Editing a minibinder against zinc finger protein 474

The target was zinc finger protein 474 from the nematode family Strongyloididae, or possibly one domain of it. The site was a largely helical surface with a short stretch of strand, where lysines and arginines lay among exposed hydrophobic side chains.

The target sequence: MPFDITETGPKVSNRPPPTKTCYICGREFGSKSITIHEPKCLEKWKFENDKKPKKERLALPKKPEIITNAEGKIDVEATNQAAWEQAQANLTPCQYCGRKFKYDRLEVHNKSCTKERPCKKVNK

The starting binder, 67 residues long: SRADTMEISRDILRYARQEGLSKKVIRRIMRVLRKALKSKTPQKLLEKGFSIVINAIMNGEFAYLNQ

A model of the two together, with the target as the first chain:
């Protein structure tokens, strides 16, 4: 039977797979993959933080506590929201244009946004 | 577990595509994943592969493999 192509069609097949949010970078992973990613993400974050002048170094990001429901099961959505909020706090502003970037993407941005040729600032 | 194995495989490919690795490198990754899925220890090999891919991407080590 032909199916109508609309943005608002039946939603049962669109249920997203469960994901977990990295509290450091805000990227989403499966339950197993995040246990592999998070330690390496933290190591990379530390490496980038150590490049900063001592006065500009940031405190280690704190992993939010896992949130459980009344039954003692993990509340994945609440835990993901807490991780996402921490990741937003970890965004690093570009010193030239003031736009905020994930800690590992700032270097890529600075290939085109420099002291001599800064990008347009996002805030007016 | 088998669900974990498929999850790790999907995440490896998702991450590689998001970071802009070439089709050639992605096909190479897919061949390695298929071999790992047929192995006697698929979860262990996939966890190692995920770590290797993530490290290479975060350190920029795949730039020359995009040729």
């Amino acid at each position: 039977m032909p199916f109508d192509i609309t943005e608002t069609g039946p939603k049962v097949s669109n249920r997203p797979p469960p994901t977990k949010t990295c509290y450091i970078c805000g990227r989403e992973f499966g339950s197993k993959s995040i246990t592999i990613h998070e330690p390496k993400c933290l190591e990379k974050w530390k490496f980038e933080n150590d490049k900063k002048p001592k006065k500009e170094r940031l405190a280690l990001p704190k992993k939010p506590e896992i949130i459980t429901n009344a039954e003692g099961k993990i509340d994945v959505e609440a835990t993901n929201q807490a991780a996402w909020e921490q990741a937003q706090a970890n965004l690093t502003p570009c010193q030239y244009c003031g736009r905020k970037f994930k800690y590992d993407r700032l270097e890529v941005h600075n290939k085109s946004c420099t002291k001599e040729r800064p990008c347009k600032k996002v805030n007016k | 577990s088998r669900a974990d194995t498929m999850e790790i495989s999907r995440d490896i490919l998702r991450y590689a595509r998001q970071e802009g690795l070439s089709k050639k490198v992605i096909r190479r990754i897919m061949r390695v994943l298929r071999k790992a899925l047929k192995s006697k220890t698929p979860q262990k090999l996939l966890e190692k592969g995920f770590s290797i891919v993530i490290n290479a991407i975060m350190n920029g080590e795949f730039a020359y493999l995009n040729q």

Structures and outcomes alike were computed rather than measured, with each change in binding reflecting how a prediction model judged that mutant's interface. Each mutant was made from the best design so far, the incumbent, and compared with it.

The starting binder used its first and third helices. On the first, D4, E7 and I8 gathered around target K32, D11 hydrogen-bonded to target G30 and S33, Y15 lay against target F29, and E19 formed salt bridges with target R27 and R105. On the third, E47 met target K32 and I36, F50 sat among target F29, S33, I36 and H37, and S51 and M58 reached target K40 and K44, respectively.

The first mutant, I8H with Y15M in the first helix, was computed to be unfavorable. Binder I8 had rested on target K32, and binder Y15 on target F29. The mutant could not be placed reliably, so its contacts were unknown. Losing either the aliphatic or the aromatic packing could have been responsible.

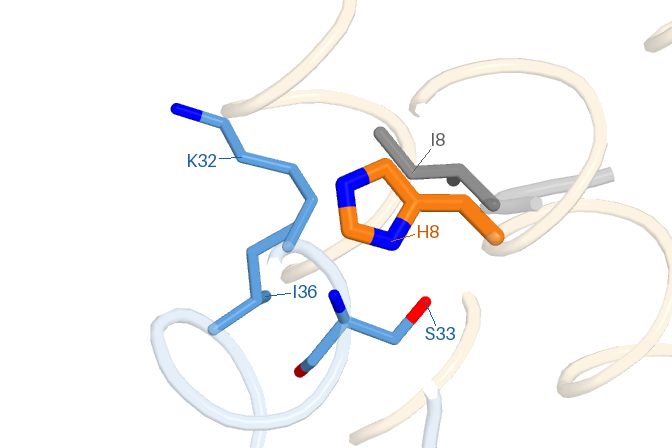
I8H near target K32, S33 and I36, with the mutant laid onto the earlier pose; in close-ups the old side chain is gray, the new one orange and the target's residues blue. Each close-up shows one of several predicted models, with close polar atoms joined by dashes; the description keeps to bonds found in a majority of the models.

N55D, in the third helix, was computed to be strongly favorable. The asparagine had only grazed target K40, whereas the aspartate lay against it and formed a salt bridge. Binder I54 also settled onto target I36, H37 and K40, suggesting that the new charge pair drew this part of the helix in. This mutant became the incumbent.

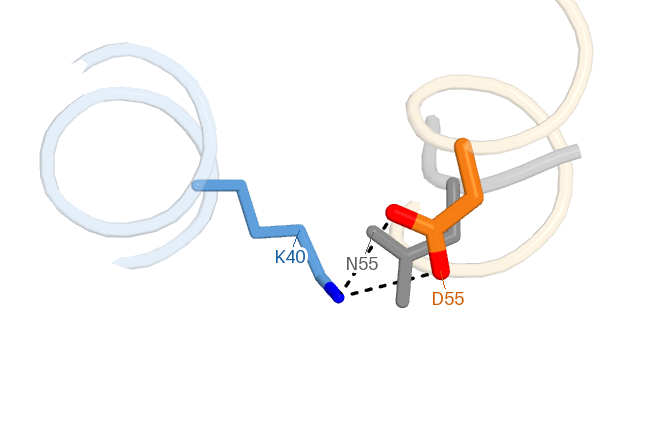
N55D beside target K40.

F50K, in the same helix, was computed to be very unfavorable. The phenylalanine had covered target F29, S33 and I36, and with lysine no dependable pose emerged. A flexible cation was presumably a poor substitute for a ring on a partly hydrophobic patch surrounded by positive charge.

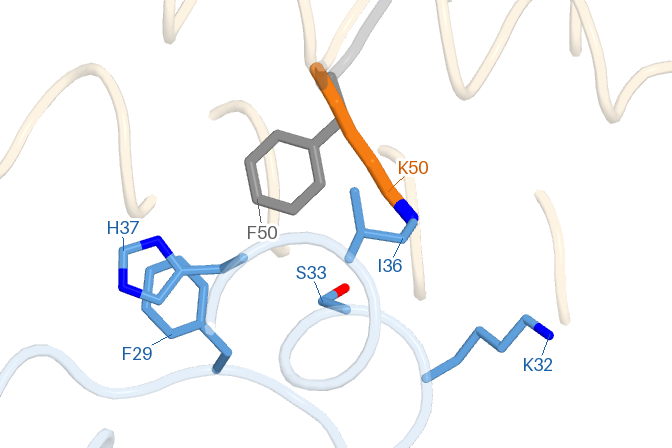
F50K laid onto the earlier pose, with target F29, K32, S33, I36 and H37.

Pairing I57M in the third helix with F62Y in the following loop was computed to be highly favorable. Neither old residue had held a steady contact. Now binder M57 reached target K44, while binder Y62 hydrogen-bonded to target D104 and leaned on target R105. The pose shifted, giving binder D4 a salt bridge to target K32 and bringing binder Y15 onto target H37, though binder E7 lost hydrogen bonds to the target backbone. Neither edit could be credited alone, and both were carried forward.

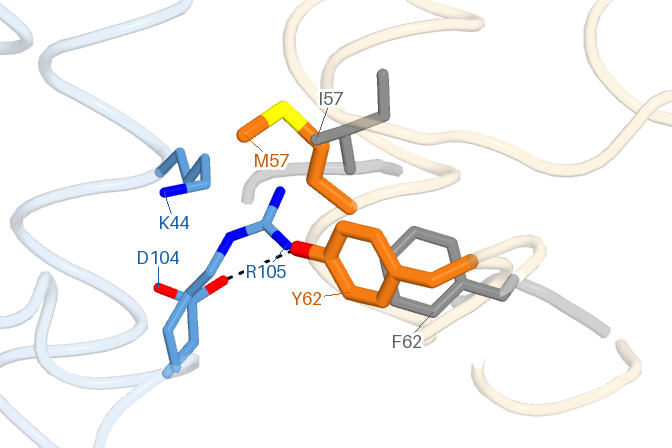
I57M and F62Y with target K44, D104 and R105, the old binder laid onto the new pose.

M30K was computed to be neutral. Neither methionine nor lysine made a lasting contact with the target from this position in the second helix, which probably explained the indifference. The incumbent stayed.

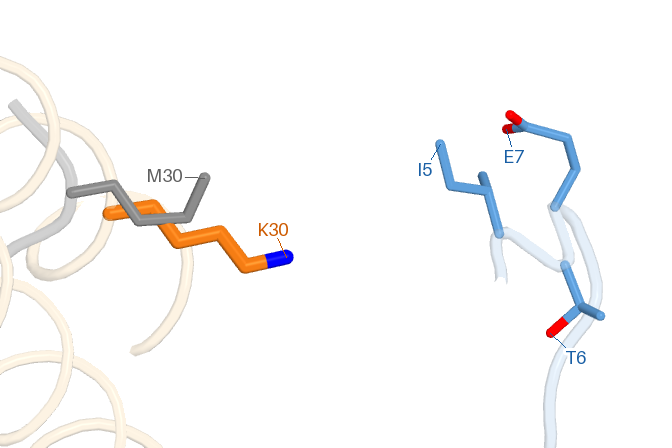
M30K with target I5, T6 and E7.

A mutant carrying D4E and L13F in the first helix also made little computed difference. Glutamate kept the aspartate's packing and salt bridge with target K32, so either length of acid seemed to serve. Binder position 13 engaged the target neither before nor after. The edits were not kept.

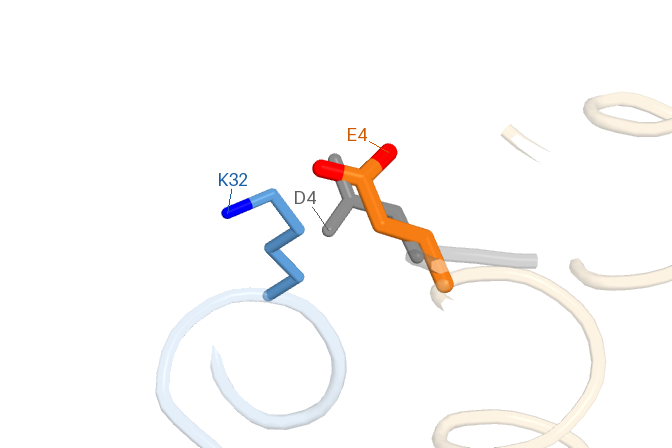
D4E beside target K32.

For R10Q in the first helix with E47Q in the third, the computed result was essentially unchanged. The former removed a positive charge near target R15, and the latter preserved the contact with target I36. Either both mattered little or their effects canceled, and neither was retained.

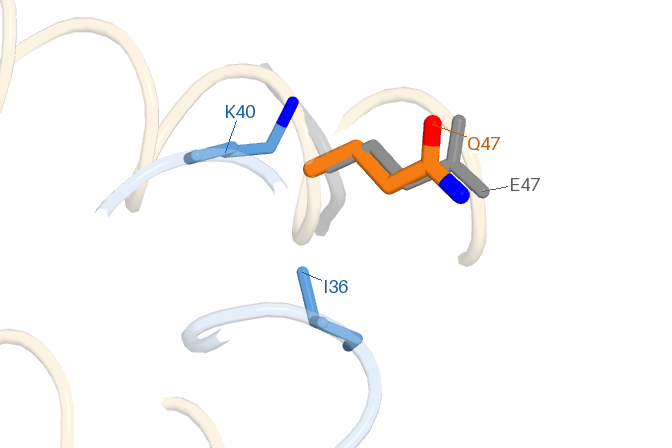
E47Q with target I36 and K40.

Q43W in the third helix, together with the loop reversion Y62F, was computed to be favorable. Glutamine had scarcely reached target I36, but the broad indole rested on it. Binder F62 gave up the hydrogen bond to target D104 and lay against target R105 and V108. Elsewhere, binder E7 gained a salt bridge to target K32 and binder I8 reached target I36, while binder E19 replaced Q18 against target R27. Better hydrophobic coverage was a plausible cause, although the two edits were not separated. Both passed into the new incumbent.

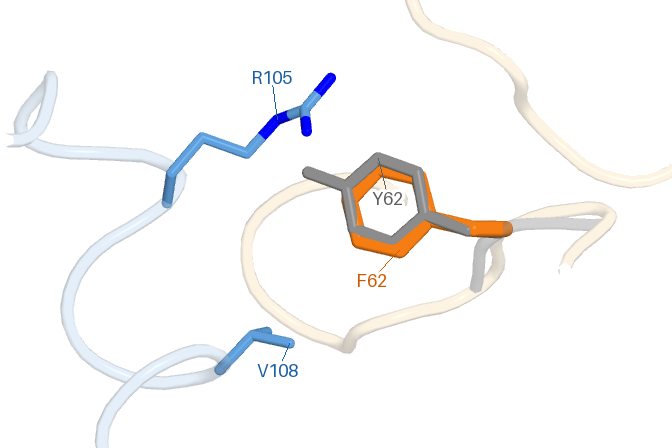
Y62F with target R105 and V108, the old binder laid onto the new pose.

Y15W, in the first helix, was computed to be markedly unfavorable. Tryptophan touched target R27, F29 and H37, just as tyrosine had, so its own contacts did not explain the result. The larger ring may have nudged the helices, since binder E7 lost its salt bridge to target K32 and binder L46 came off target I36.

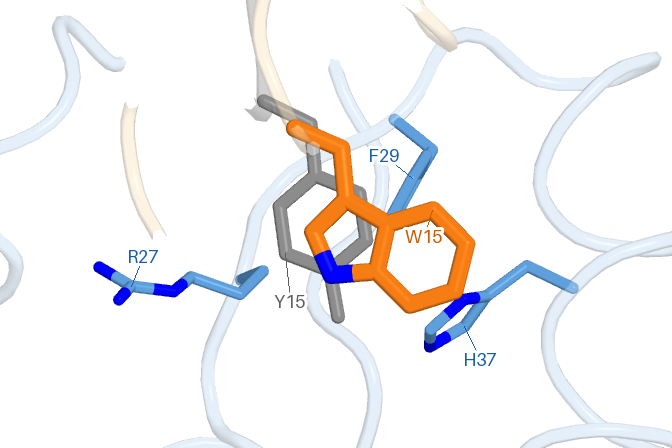
Y15W among target R27, F29 and H37.

The neighboring third-helix edits M57R and M58Y were computed to be strongly unfavorable. In the incumbent, M57 lay against target R27 and D104; arginine instead put a positive charge near target K102 and R105. Binder Y58 kept the methionine's contacts with target K44, E48 and D104 but missed target Y103, and the pose moved. Repulsion and added bulk were both possible causes.

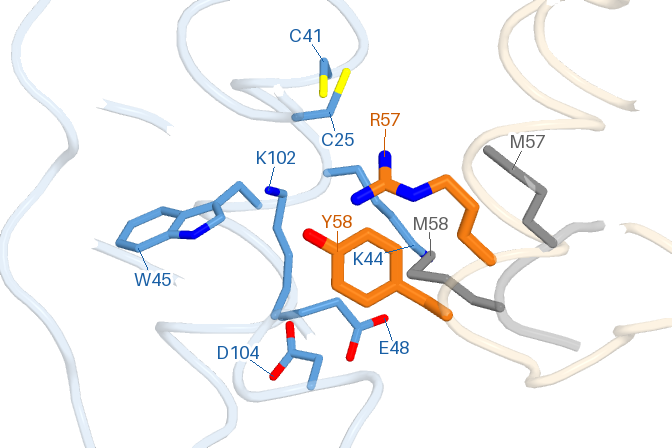
M57R and M58Y with target residues including K44, E48, K102 and D104.

With F50Y, the computed effect was very unfavorable. The ring still met target F29, I36 and H37, but it left target S33 for K40 as the pose shifted, and binder E7 and I8 lost their respective holds on target K32 and I36. The patch seemed to have no comfortable place for a hydroxyl. Taken with the lysine result, this suggested a preference for a wholly nonpolar side chain.

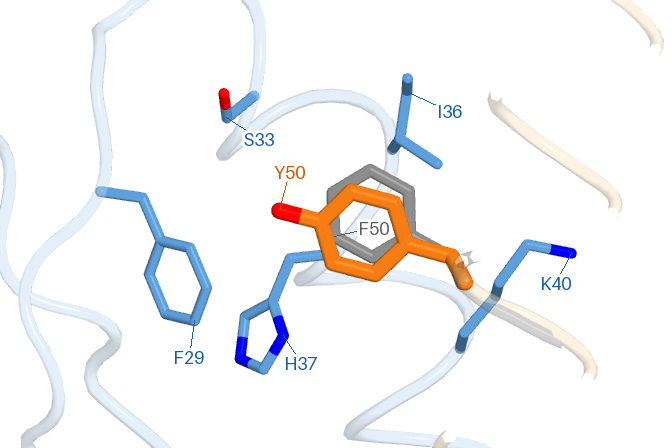
F50Y with target F29, S33, I36, H37 and K40, the old binder laid onto the new pose.

I54E, one turn farther along, was computed to be unfavorable. Isoleucine had nestled among target K40, C41, K44 and Y103, whereas glutamate retained only K44, with which it formed a salt bridge. The charge pair apparently did not repay the lost hydrophobic packing, to which the long carbon chains of lysines can contribute.

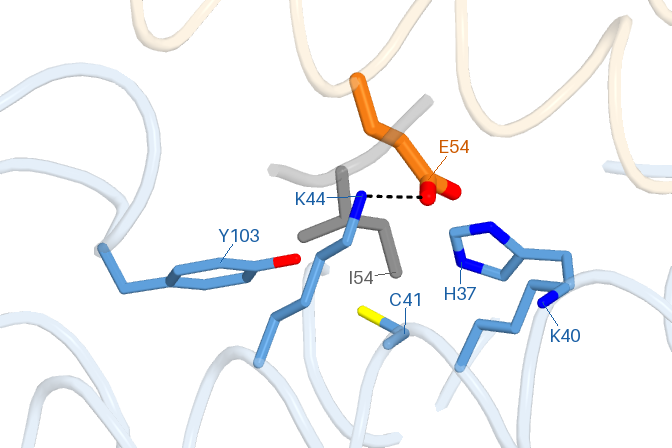
I54E among target H37, K40, C41, K44 and Y103.

On its own, M58Y was computed to be highly unfavorable. Tyrosine kept the methionine's partners, target K44, E48, Y103 and D104. However, binder I54 lost target Y103 and binder L46 lost target I36, even as binder L65 found target V108. A rigid ring probably fitted less well than a pliable chain. This edit could thus have accounted for the earlier paired result, leaving the cost of M57R uncertain.

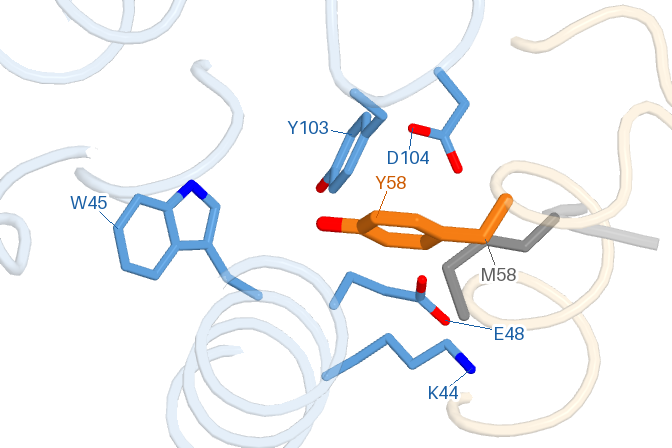
M58Y among target K44, W45, E48, Y103 and D104.

Combining E47K and M57I in the third helix was computed to be sharply unfavorable. Binder K47 kept target I36 but lost the glutamate's contact with target K40, as like charges might. Binder I57 touched target K44 in place of R27 and D104. The pose shifted, and binder I8 and L46 both left target I36. The charge reversal, the branched side chain or both could have been to blame.

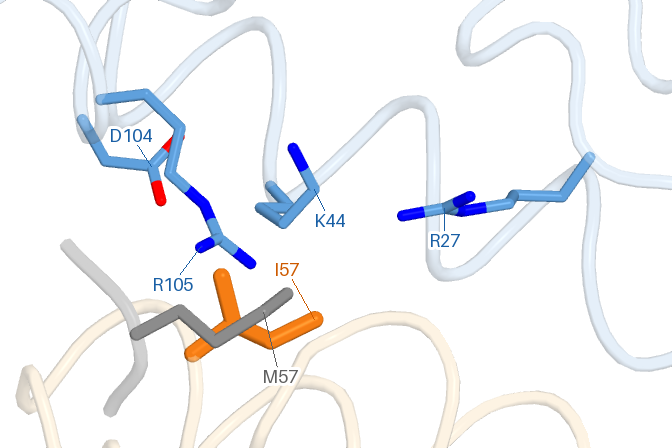
M57I with target R27, K44, D104 and R105.

T41S in a loop and S51D in the third helix were together computed to be unfavorable. Binder position 41 had no steady contact either way. The aspartate formed a salt bridge with target K40, which the serine had only brushed, but the first helix rearranged its contacts: binder E19 gained target K102, while binder E7 lost its salt bridge to target K32 and binder I8 left target I36. The local gain may have cost a better fit elsewhere, though neither edit was tested alone.

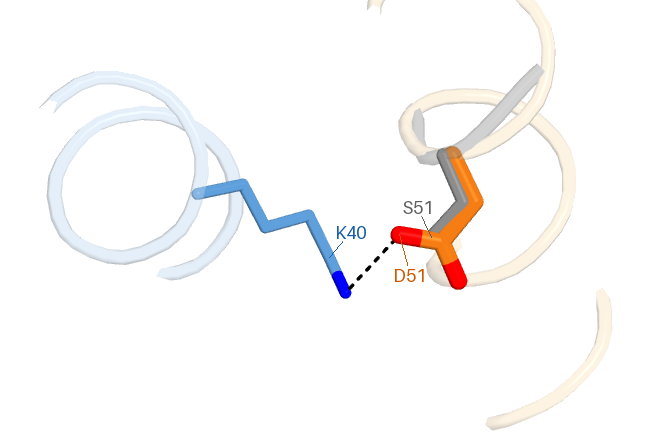
S51D beside target K40, the old binder laid onto the new pose.

The computed effect of W43Y was unfavorable. Tyrosine still lay on target I36, but the pose shifted and the first helix exchanged contacts much as in the preceding mutant. The larger indole may have been better at holding the binder in register.

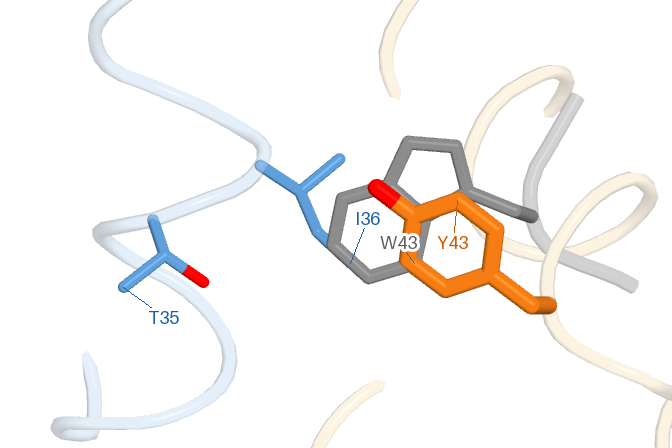
W43Y with target T35 and I36.

E19R, in the first helix, was computed to be severely unfavorable. Glutamate had formed salt bridges with target R27 and R105, plus a backbone hydrogen bond with the latter. Arginine found a salt bridge to target D104 but sat close to both target arginines, most likely turning attraction into repulsion.

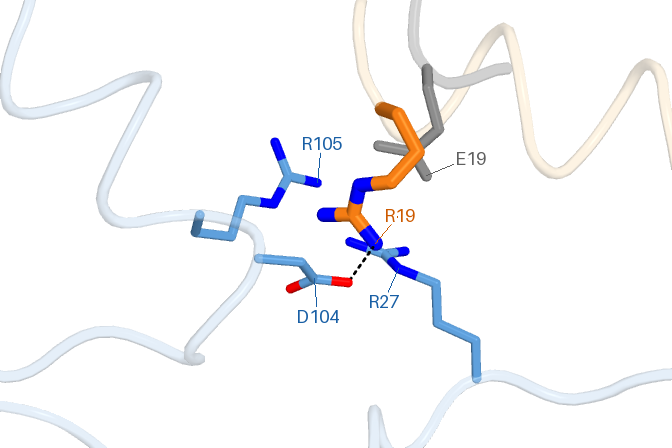
E19R with target R27, D104 and R105.

The best design overall carried Q43W, N55D and I57M, with position 62 back at its original phenylalanine. It was computed to be far more favorable than the start, and its interface was predicted with confidence.

Its sequence: SRADTMEISRDILRYARQEGLSKKVIRRIMRVLRKALKSKTPWKLLEKGFSIVIDAMMNGEFAYLNQ

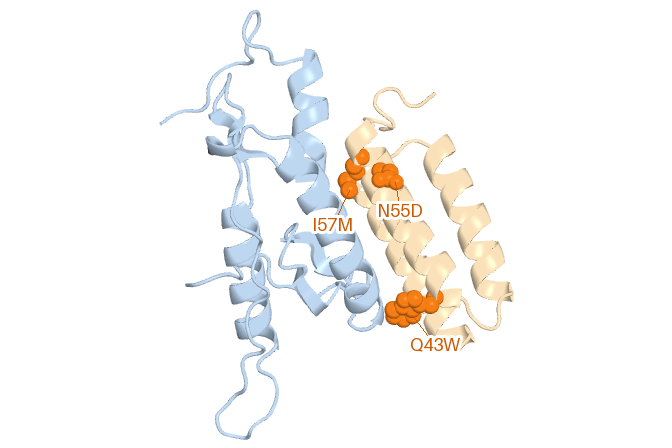
The whole final complex, with the target pale blue, the binder pale orange and the side chains that differ from the start as orange spheres.

The predictions favored a binder with a closely fitted, largely hydrophobic center. That meant phenylalanine at binder position 50 over target F29, I36 and H37, tyrosine at 15 against target R27, F29 and H37, isoleucine at 54 among target K40, C41, K44 and Y103, and flexible methionine at 58 beside target Y103. The preferred design also had tryptophan at 43 on target I36, methionine at 57 near target R27 and D104, and phenylalanine at 62 on target R105 and V108, although the gains involving these came from paired edits.

Around that center, the predictions favored acids facing the target's basic residues: binder E19 for target R27 and R105, binder D4 and E7 for target K32, and binder D55, which paired first with target K40 and in the final design with K44. They disfavored a positive charge at binder position 19 or 50, a hydroxyl on the ring at 50, bulkier side chains at 15 and 58, and a smaller ring at 43. Nor was every acid welcome: the mutants with one at 51 or 54 gained a salt bridge yet fared worse, so added charge appeared to help predicted binding only where the surrounding packing survived.